The target is the ribosomal processing cysteine protease Prp from Lachnobacterium bovis.

Target sequence: MITTKFYKDKKSRLVGFTFDGHAEFADPGEDVVCAAVSTVVYATENAIDKLTKVRYSCGFKDGYVDLRVDTKCLRGRHDVQLLLRMLELSIIDIKNKYGEDYITISYEEV

Starting nanobody, numbered sequentially along the chain: QVQLVESGGGLVQAGGSLRLSCAASGYTDDDLLMGWYRQAPGKERELVAGISASGGSTYYADSVKGRFTISRDNAKNTVYLQMNSLKPEDTAVYYCAALSFGEGFRLYWGQGTQVTVSS

Predicted structure:
Amino acid sequence: MITTKFYKDKKSRLVGFTFDGHAEFADPGEDVVCAAVSTVVYATENAIDKLTKVRYSCGFKDGYVDLRVDTKCLRGRHDVQLLLRMLELSIIDIKNKYGEDYITISYEEV
Amino acid sequence: QVQLVESGGGLVQAGGSLRLSCAASGYTDDDLLMGWYRQAPGKERELVAGISASGGSTYYADSVKGRFTISRDNAKNTVYLQMNSLKPEDTAVYYCAALSFGEGFRLYWGQGTQVTVSS
């Protein structure tokens, strides 16, 4: 089971996410889904880092990523929203393709 | 395969400083999220500091904020951890780690370098 969670602020802007894809006994379908999800998550982090000036923090360990965007910076706010929405759409598409047995999506206001 | 080589560990008195280095090789992509972990005897390995591929974003554990600084020199594929105001509780094996693109969220680990802070 791969667990994804998106964080929203009080204005419903995306401000972060967590990915937890650690499975002690992954079947072949989970390996494919984990690879797909980790690729889009990494591409999103890389794009925020190299294509925007927005500050963020990224904690990580085996099978786990926690990324939070600094919402105090007005510059780049639109670009980061586009990137985070692209990630959200990609995760939804992966879930629709492989089903809820492999990936879940949840949301939390912070 | 990503290969990580740490250096700069040693014995230092409390209040002193050390600078750890981690040279990365064997990777054809510059997109490495990197960090430093530490493991004290009898404790779990913990993330101490992290740095984005560009060096523009950093992370620090609360226990080291204001004392440790992570940086990188991408021309040398090297990440540094400057450790100031060292305390005996900073004594641990320090590991360099990298998150490899295209292999899921798998971490590559260095061999570790011992840091010992005496009172």
């Amino acid at each position: 089971m791969i667990t994804t969670k998106f964080y929203k602020d009080k204005k419903s802007r995306l401000v972060g996410f967590t990915f937890d894809g650690h499975a002690e006994f992954a079947d072949p379908g989970e390996d494919v889904v984990c690879a797909a999800v980790s690729t889009v998550v990494y591409a999103t982090e890389n794009a925020i880092d190299k294509l925007t000036k927005v500050r963020y923090s990224c904690g990580f360990k085996d099978g786990y990523v926690d990324l939070r965007v600094d919402t105090k910076c007005l510059r780049g706010r639109h670009d980061v929203q586009l990137l985070l929405r692209m990630l959200e759409l990609s995760i939804i598409d992966i879930k629709n393709k492989y089903g809820e047995d492999y990936i879940t999506i949840s949301y939390e206001e912070v | 395969q990503v290969q990580l080589v740490e250096s700069g560990g040693g014995l230092v008195q409390a209040g002193g400083s050390l600078r750890l280095s981690c040279a990365a090789s064997g990777y054809t992509d510059d997109d490495l999220l990197m960090g430093w972990y530490r493991q004290a005897p009898g404790k779990e390995r913990e993330l101490v500091a992290g740095i984005s591929a560009s060096g523009g974003s950093t992370y620090y554990a609360d226990s080291v904020k204001g004392r440790f600084t992570i940086s990188r020199d991408n021309a040398k594929n090297t990440v540094y951890l400057q450790m100031n105001s060292l305390k005996p509780e900073d004594t641990a094996v320090y590991y360099c780690a990298a998150l490899s693109f295209g292999e899921g969220f798998r971490l590559y680990w260095g061999q570790g370098t011992q840091v010992t802070v005496s009172s």

All structures and binding outcomes here are computed predictions, untested by experiment.

Do aspartate 31 to tryptophan and serine 52 to tyrosine together make this binder stickier to the target?

Prediction: No, far less sticky. The binder's Asp31, in CDR1, forms a salt bridge with target Lys50 and a backbone hydrogen bond to Tyr42, while its Ser52, in CDR2, hydrogen-bonds to target Asp49. With bulky aromatics at both positions, the variant cannot be placed reliably, and neither substitution can be singled out.

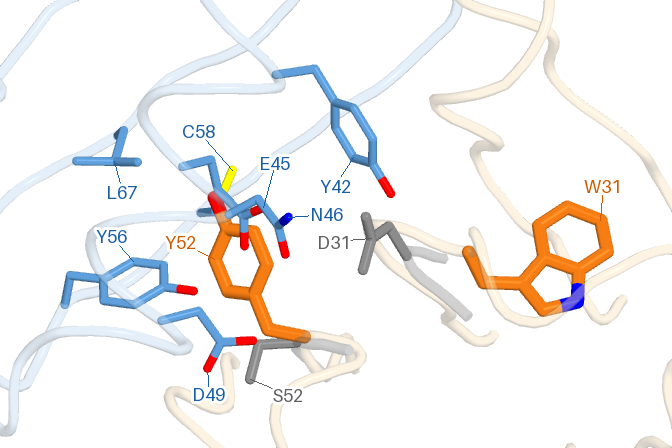
Aspartate 31 to tryptophan and serine 52 to tyrosine, overlaid on the earlier pose near target Tyr42, Glu45 and Asp49, with old side chains gray, new ones orange and target residues blue. In every panel, a dashed line is a polar contact in that particular model; some don't hold up in repeat predictions, and the text doesn't count them.

Does serine 54 to glycine weaken or strengthen the modelled association?

Prediction: It weakens it greatly. Ser54 in CDR2 hydrogen-bonds through both backbone and side chain to Asp49, on a target helix. The glycine variant has no dependable binding position, plausibly because it lacks the hydroxyl and loosens the loop.

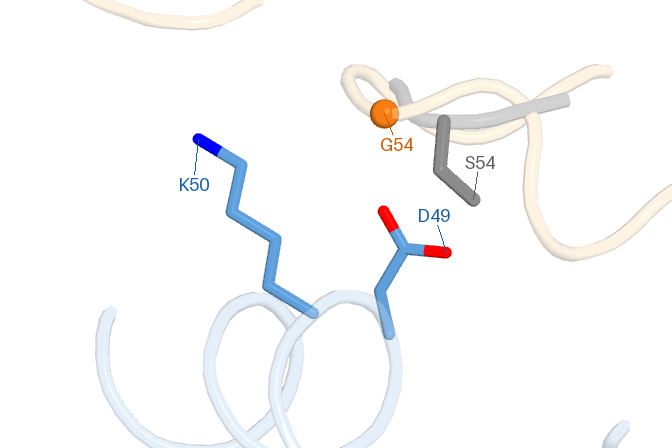
Serine 54 to glycine, with target Asp49 and Lys50.

Statement: phenylalanine 105 to threonine would impair recognition of the target. True?

Prediction: True, severely. Phe105 in CDR3 nestles among target Phe19, Ser38, Val41, Gly63 and Val65, with a backbone hydrogen bond to Gly63. Threonine is probably too small and polar to fill this largely hydrophobic site, and no trustworthy complex emerges.

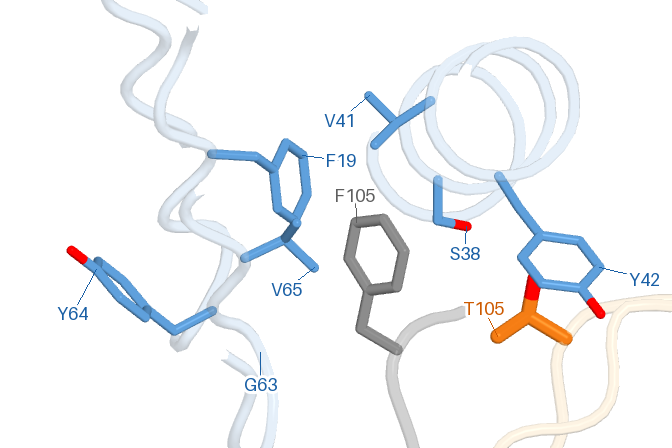
Phenylalanine 105 to threonine, overlaid on the earlier pose near target Phe19, Val41 and Val65.

Is binding better after serine 57 to asparagine, or not?

Prediction: Much better. The binder's Ser57, in CDR2, rests against target Tyr56 and hydrogen-bonds to its backbone. Asparagine keeps these contacts, and its longer amide side chain also hydrogen-bonds to target Asp49, which likely explains the gain. This variant becomes the best design so far.

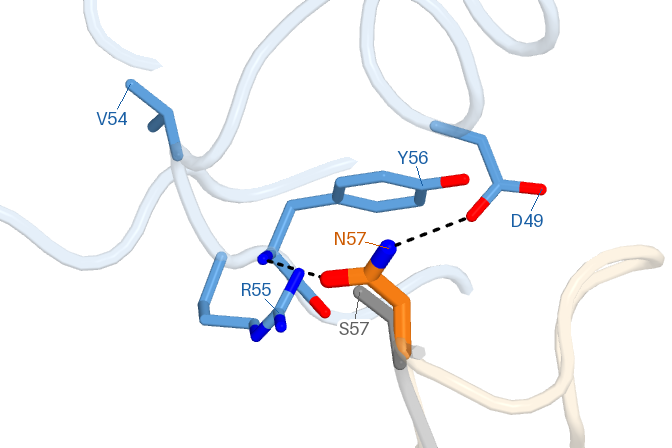
Serine 57 to asparagine, with target Asp49, Arg55 and Tyr56.

Should we expect glycine 102 to serine to leave binding intact, or change it?

Prediction: It leaves it intact. Gly102 in CDR3 only grazes target Ser38, and serine makes no lasting contact, so little seems at stake. Glycine stays.

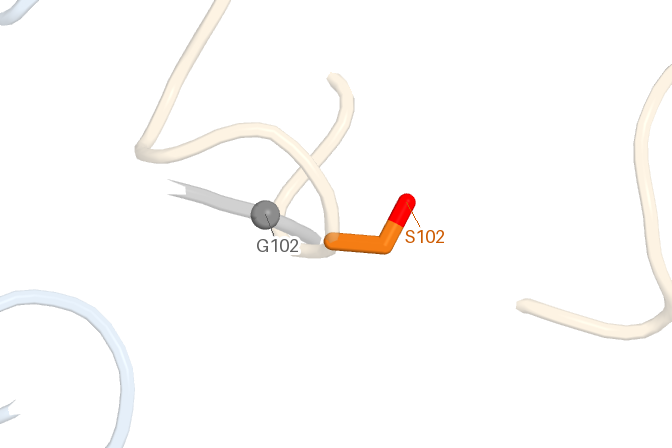
Glycine 102 to serine, with no target residue near enough to draw.

Does glutamate 103 to arginine compromise binding relative to the best design so far?

Prediction: No, it is an improvement. Glu103 in CDR3 lies against target Gly29 and hydrogen-bonds to its backbone, whereas arginine merely brushes target Cys34 and Ser38. Those contacts do not explain the gain, but a positive charge may better suit the target's nearby Glu30 and Asp31. Arg103 is carried forward.

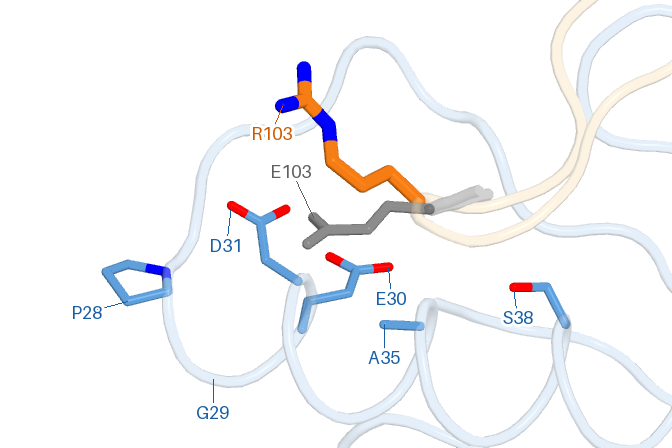
Glutamate 103 to arginine, with target Gly29, Glu30, Asp31 and Ser38.

Does serine 54 to asparagine make the binder stickier?

Prediction: No, far less sticky. Where serine bonds to target Asp49, asparagine leaves the whole binder's placement uncertain. An amide can donate hydrogen bonds too, but perhaps not with the geometry of serine's short hydroxyl.

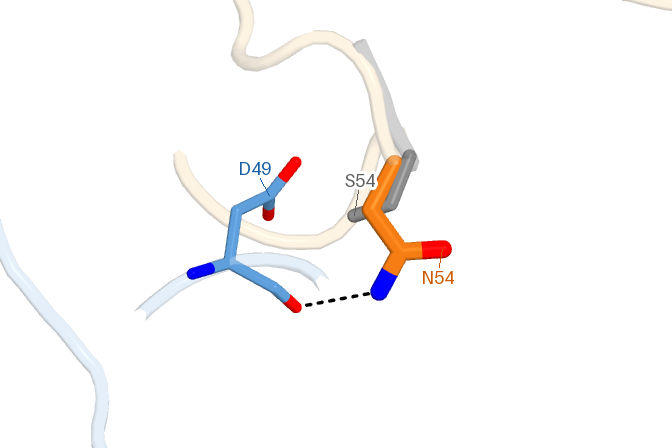
Serine 54 to asparagine, with target Asp49.

Do glycine 56 to arginine and phenylalanine 101 to tryptophan together weaken or strengthen the association?

Prediction: They strengthen it. Gly56 in CDR2 makes a backbone hydrogen bond to target Arg55. Arginine instead bonds to the backbone of target Asp49 and lies along Arg55, despite their like charges. In CDR3, Trp101 covers target Thr39 and Tyr42 as phenylalanine did, and the binder's Tyr59 gains contact with target Ser57. Broader surface contact may help, though the credit cannot be divided. Both substitutions join the best design so far.

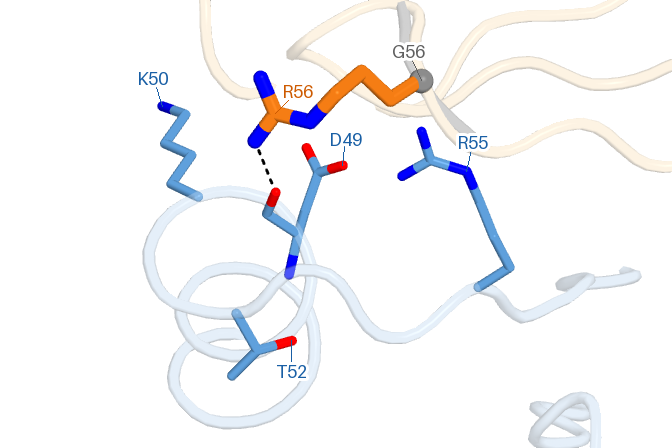
Glycine 56 to arginine, with target Asp49, Lys50 and Arg55.

Statement: serine 52 to phenylalanine would impair recognition. True?

Prediction: True, by a wide margin. Phenylalanine cannot make serine's hydrogen bond to target Asp49, and its ring probably crowds this polar spot. No credible binding arrangement is found, even with the binder's Asp31 untouched.

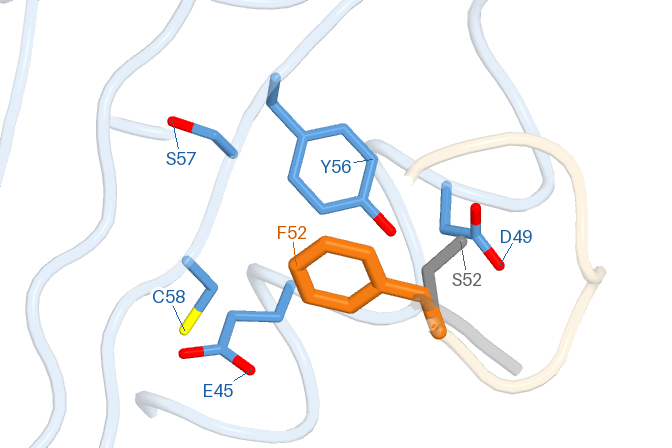
Serine 52 to phenylalanine, with target Glu45, Asp49 and Tyr56.

Is binding better after alanine 53 to arginine?

Prediction: Not better; about unchanged. Ala53 in CDR2 makes only glancing contact with target Asp49 and Lys50. Arginine presses against the like-charged Lys50, and the binder loses its Asp31 salt bridge to Lys50 and its Leu33 contact with Glu45. New contacts, from binder Leu32 to target Tyr42 and Glu45 and from Arg103 to target Phe25, may offset this. Alanine stays.

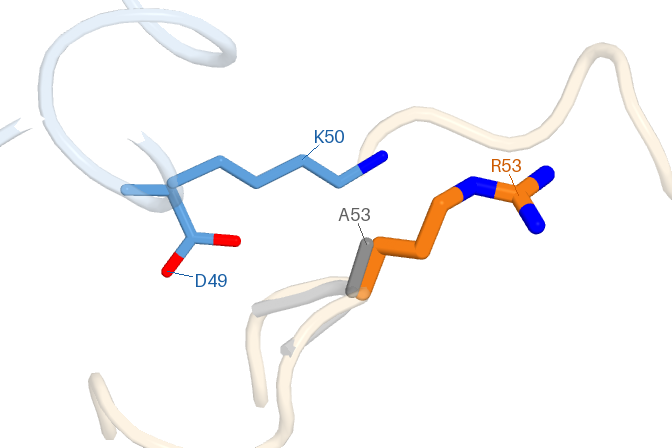
Alanine 53 to arginine, with target Asp49 and Lys50.

Should we expect serine 52 to lysine to leave binding intact, or change it?

Prediction: It changes it, much for the worse. Lysine gains a salt bridge with target Glu45 and a hydrogen bond to Asn46. However, neither it nor the backbone of binder Ser54 now bonds to target Asp49, and binder Leu33 leaves Glu45. A new charge pair apparently cannot replace serine's close fit with Asp49.

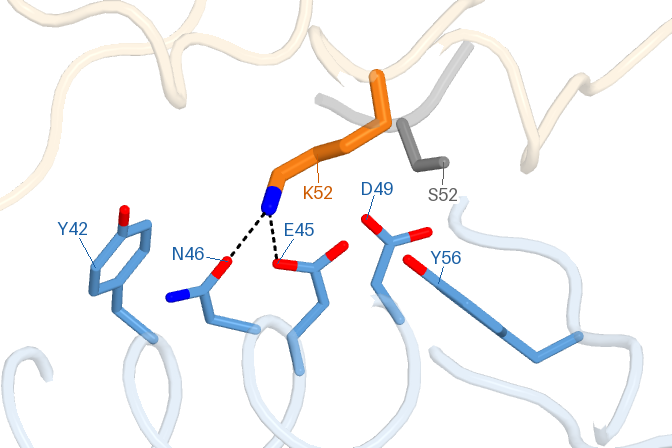
Serine 52 to lysine, with target Glu45, Asn46 and Asp49.

Do asparagine 57 to valine and leucine 107 to lysine together compromise binding?

Prediction: Yes, heavily. Valine still touches target Tyr56 but loses asparagine's hydrogen bonds to Asp49 and the Tyr56 backbone. In CDR3, Leu107 lies across target Phe60, Lys61 and Asp62 and bonds to Asp62 through its backbone; lysine offers only a salt bridge to Asp62.

The binder shifts. Its Arg56 gains a salt bridge with target Asp49, but its Asp31 loses Lys50, Leu33 loses Glu45, and framework Tyr37 loses its hydrogen bond to the Phe60 backbone. Either substitution, or both, could be responsible.

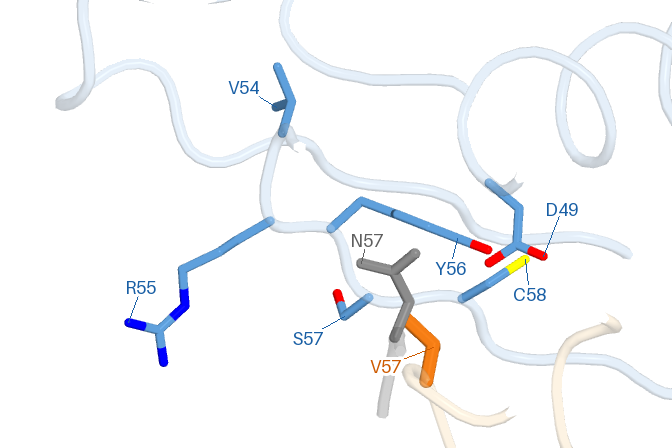
Asparagine 57 to valine, with target Asp49, Tyr56 and Ser57.

Does phenylalanine 105 to glutamate make the binder stickier?

Prediction: No, far less sticky. Glutamate still touches target Phe19 and Tyr42 but loses Ser38, Val41, Gly63 and Val65, and binder Gly104 loses its backbone bond to Ser38. New contacts elsewhere, such as binder Asp31 with target Asn46, do not compensate. Like threonine, glutamate seems a poor match for a site suited to a hydrophobic ring.

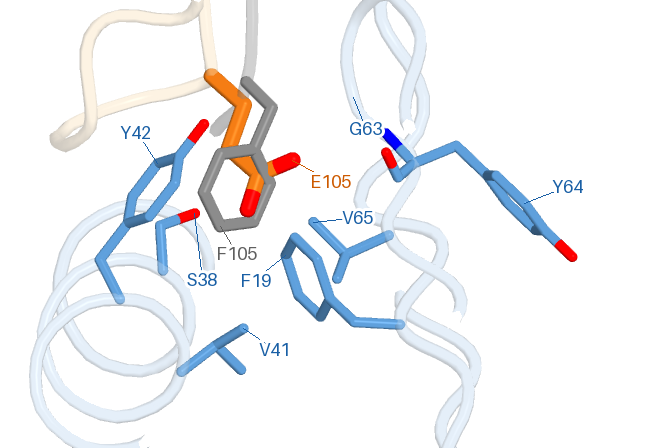
Phenylalanine 105 to glutamate, with target Phe19, Val41, Tyr42 and Val65.

Does asparagine 57 to glutamine weaken or strengthen the association?

Prediction: It weakens it sharply. Glutamine hydrogen-bonds to the backbones of target Val54 and Tyr56 but misses Asp49, and binder Arg56 parts from target Arg55. Serine and valine also miss Asp49, suggesting that asparagine has just the length and polarity to span Asp49 and Tyr56.

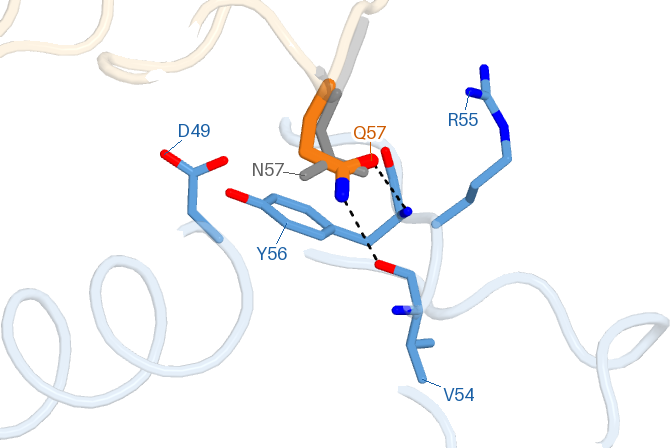
Asparagine 57 to glutamine, with target Asp49, Val54 and Tyr56.

Statement: leucine 107 to isoleucine would impair recognition. True?

Prediction: Not true; recognition stays about steady. Isoleucine, similarly sized and hydrophobic, preserves the contacts with target Phe60, Lys61 and Asp62, including the backbone bond. Binder Arg56 trades its close contact with target Arg55 for a backbone hydrogen bond. Leucine stays.

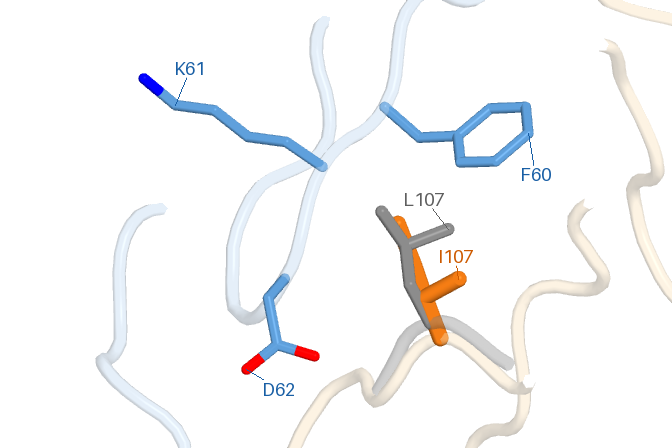
Leucine 107 to isoleucine, with target Phe60, Lys61 and Asp62.

Is binding better after serine 54 to tyrosine?

Prediction: No, it is worse. Tyrosine keeps the backbone bond to target Asp49 but loses the side-chain bond, and binder Arg56 slips off target Arg55. The ring leans on target Lys50, which may explain why the setback is smaller than with glycine or asparagine.

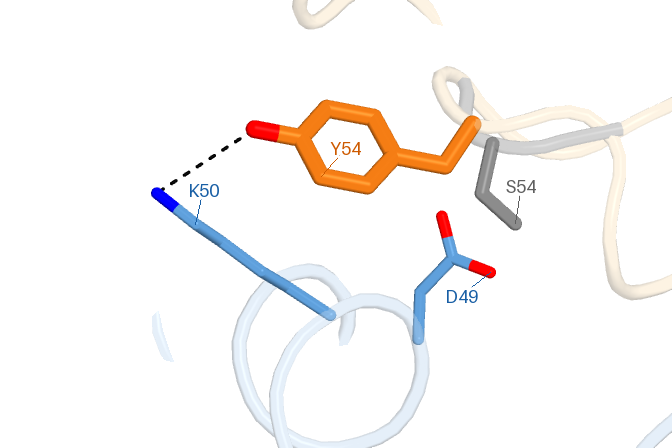
Serine 54 to tyrosine, with target Asp49 and Lys50.

The best design overall carries glycine 56 to arginine, serine 57 to asparagine, phenylalanine 101 to tryptophan and glutamate 103 to arginine. It is predicted to bind far better than the starting nanobody, with a confidently modelled interface in which Arg103 forms a salt bridge with the target's Asp31.

Final sequence: QVQLVESGGGLVQAGGSLRLSCAASGYTDDDLLMGWYRQAPGKERELVAGISASGRNTYYADSVKGRFTISRDNAKNTVYLQMNSLKPEDTAVYYCAALSWGRGFRLYWGQGTQVTVSS

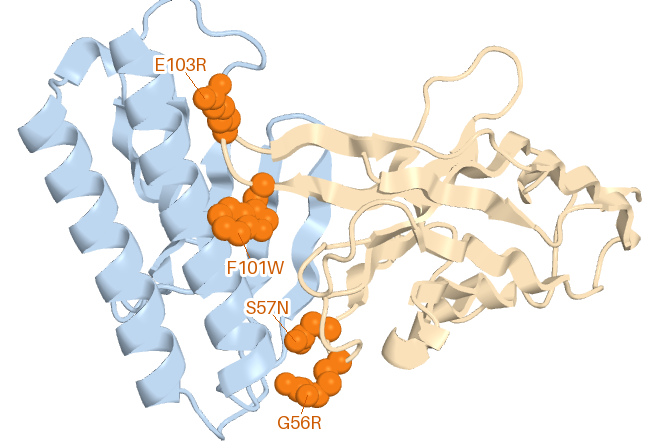
The final complex, with the target pale blue, the binder pale orange and side chains that differ from the start as orange spheres.

For this target, the predictions favor short hydrogen-bond donors around its Asp49: serine at binder positions 52 and 54, and asparagine at 57. They also favor a hydrophobic ring at 105, where phenylalanine fills the site lined by target Phe19, Val41, Tyr42 and Val65.

Around these anchors, arginine does better than glutamate at 103, leucine or isoleucine suits 107 beside target Phe60, and Arg56 and Trp101 help as a pair. Binder Asp31, Leu33 and Tyr37 supply supporting contacts, while positions 53 and 102 tolerate the substitutions tried.

The predictions argue against bulky side chains at 52, replacing the serine at 54, lengthening the amide at 57, and small polar or acidic residues at 105. They also warn against gaining a salt bridge at the cost of the hydrogen bonds around target Asp49.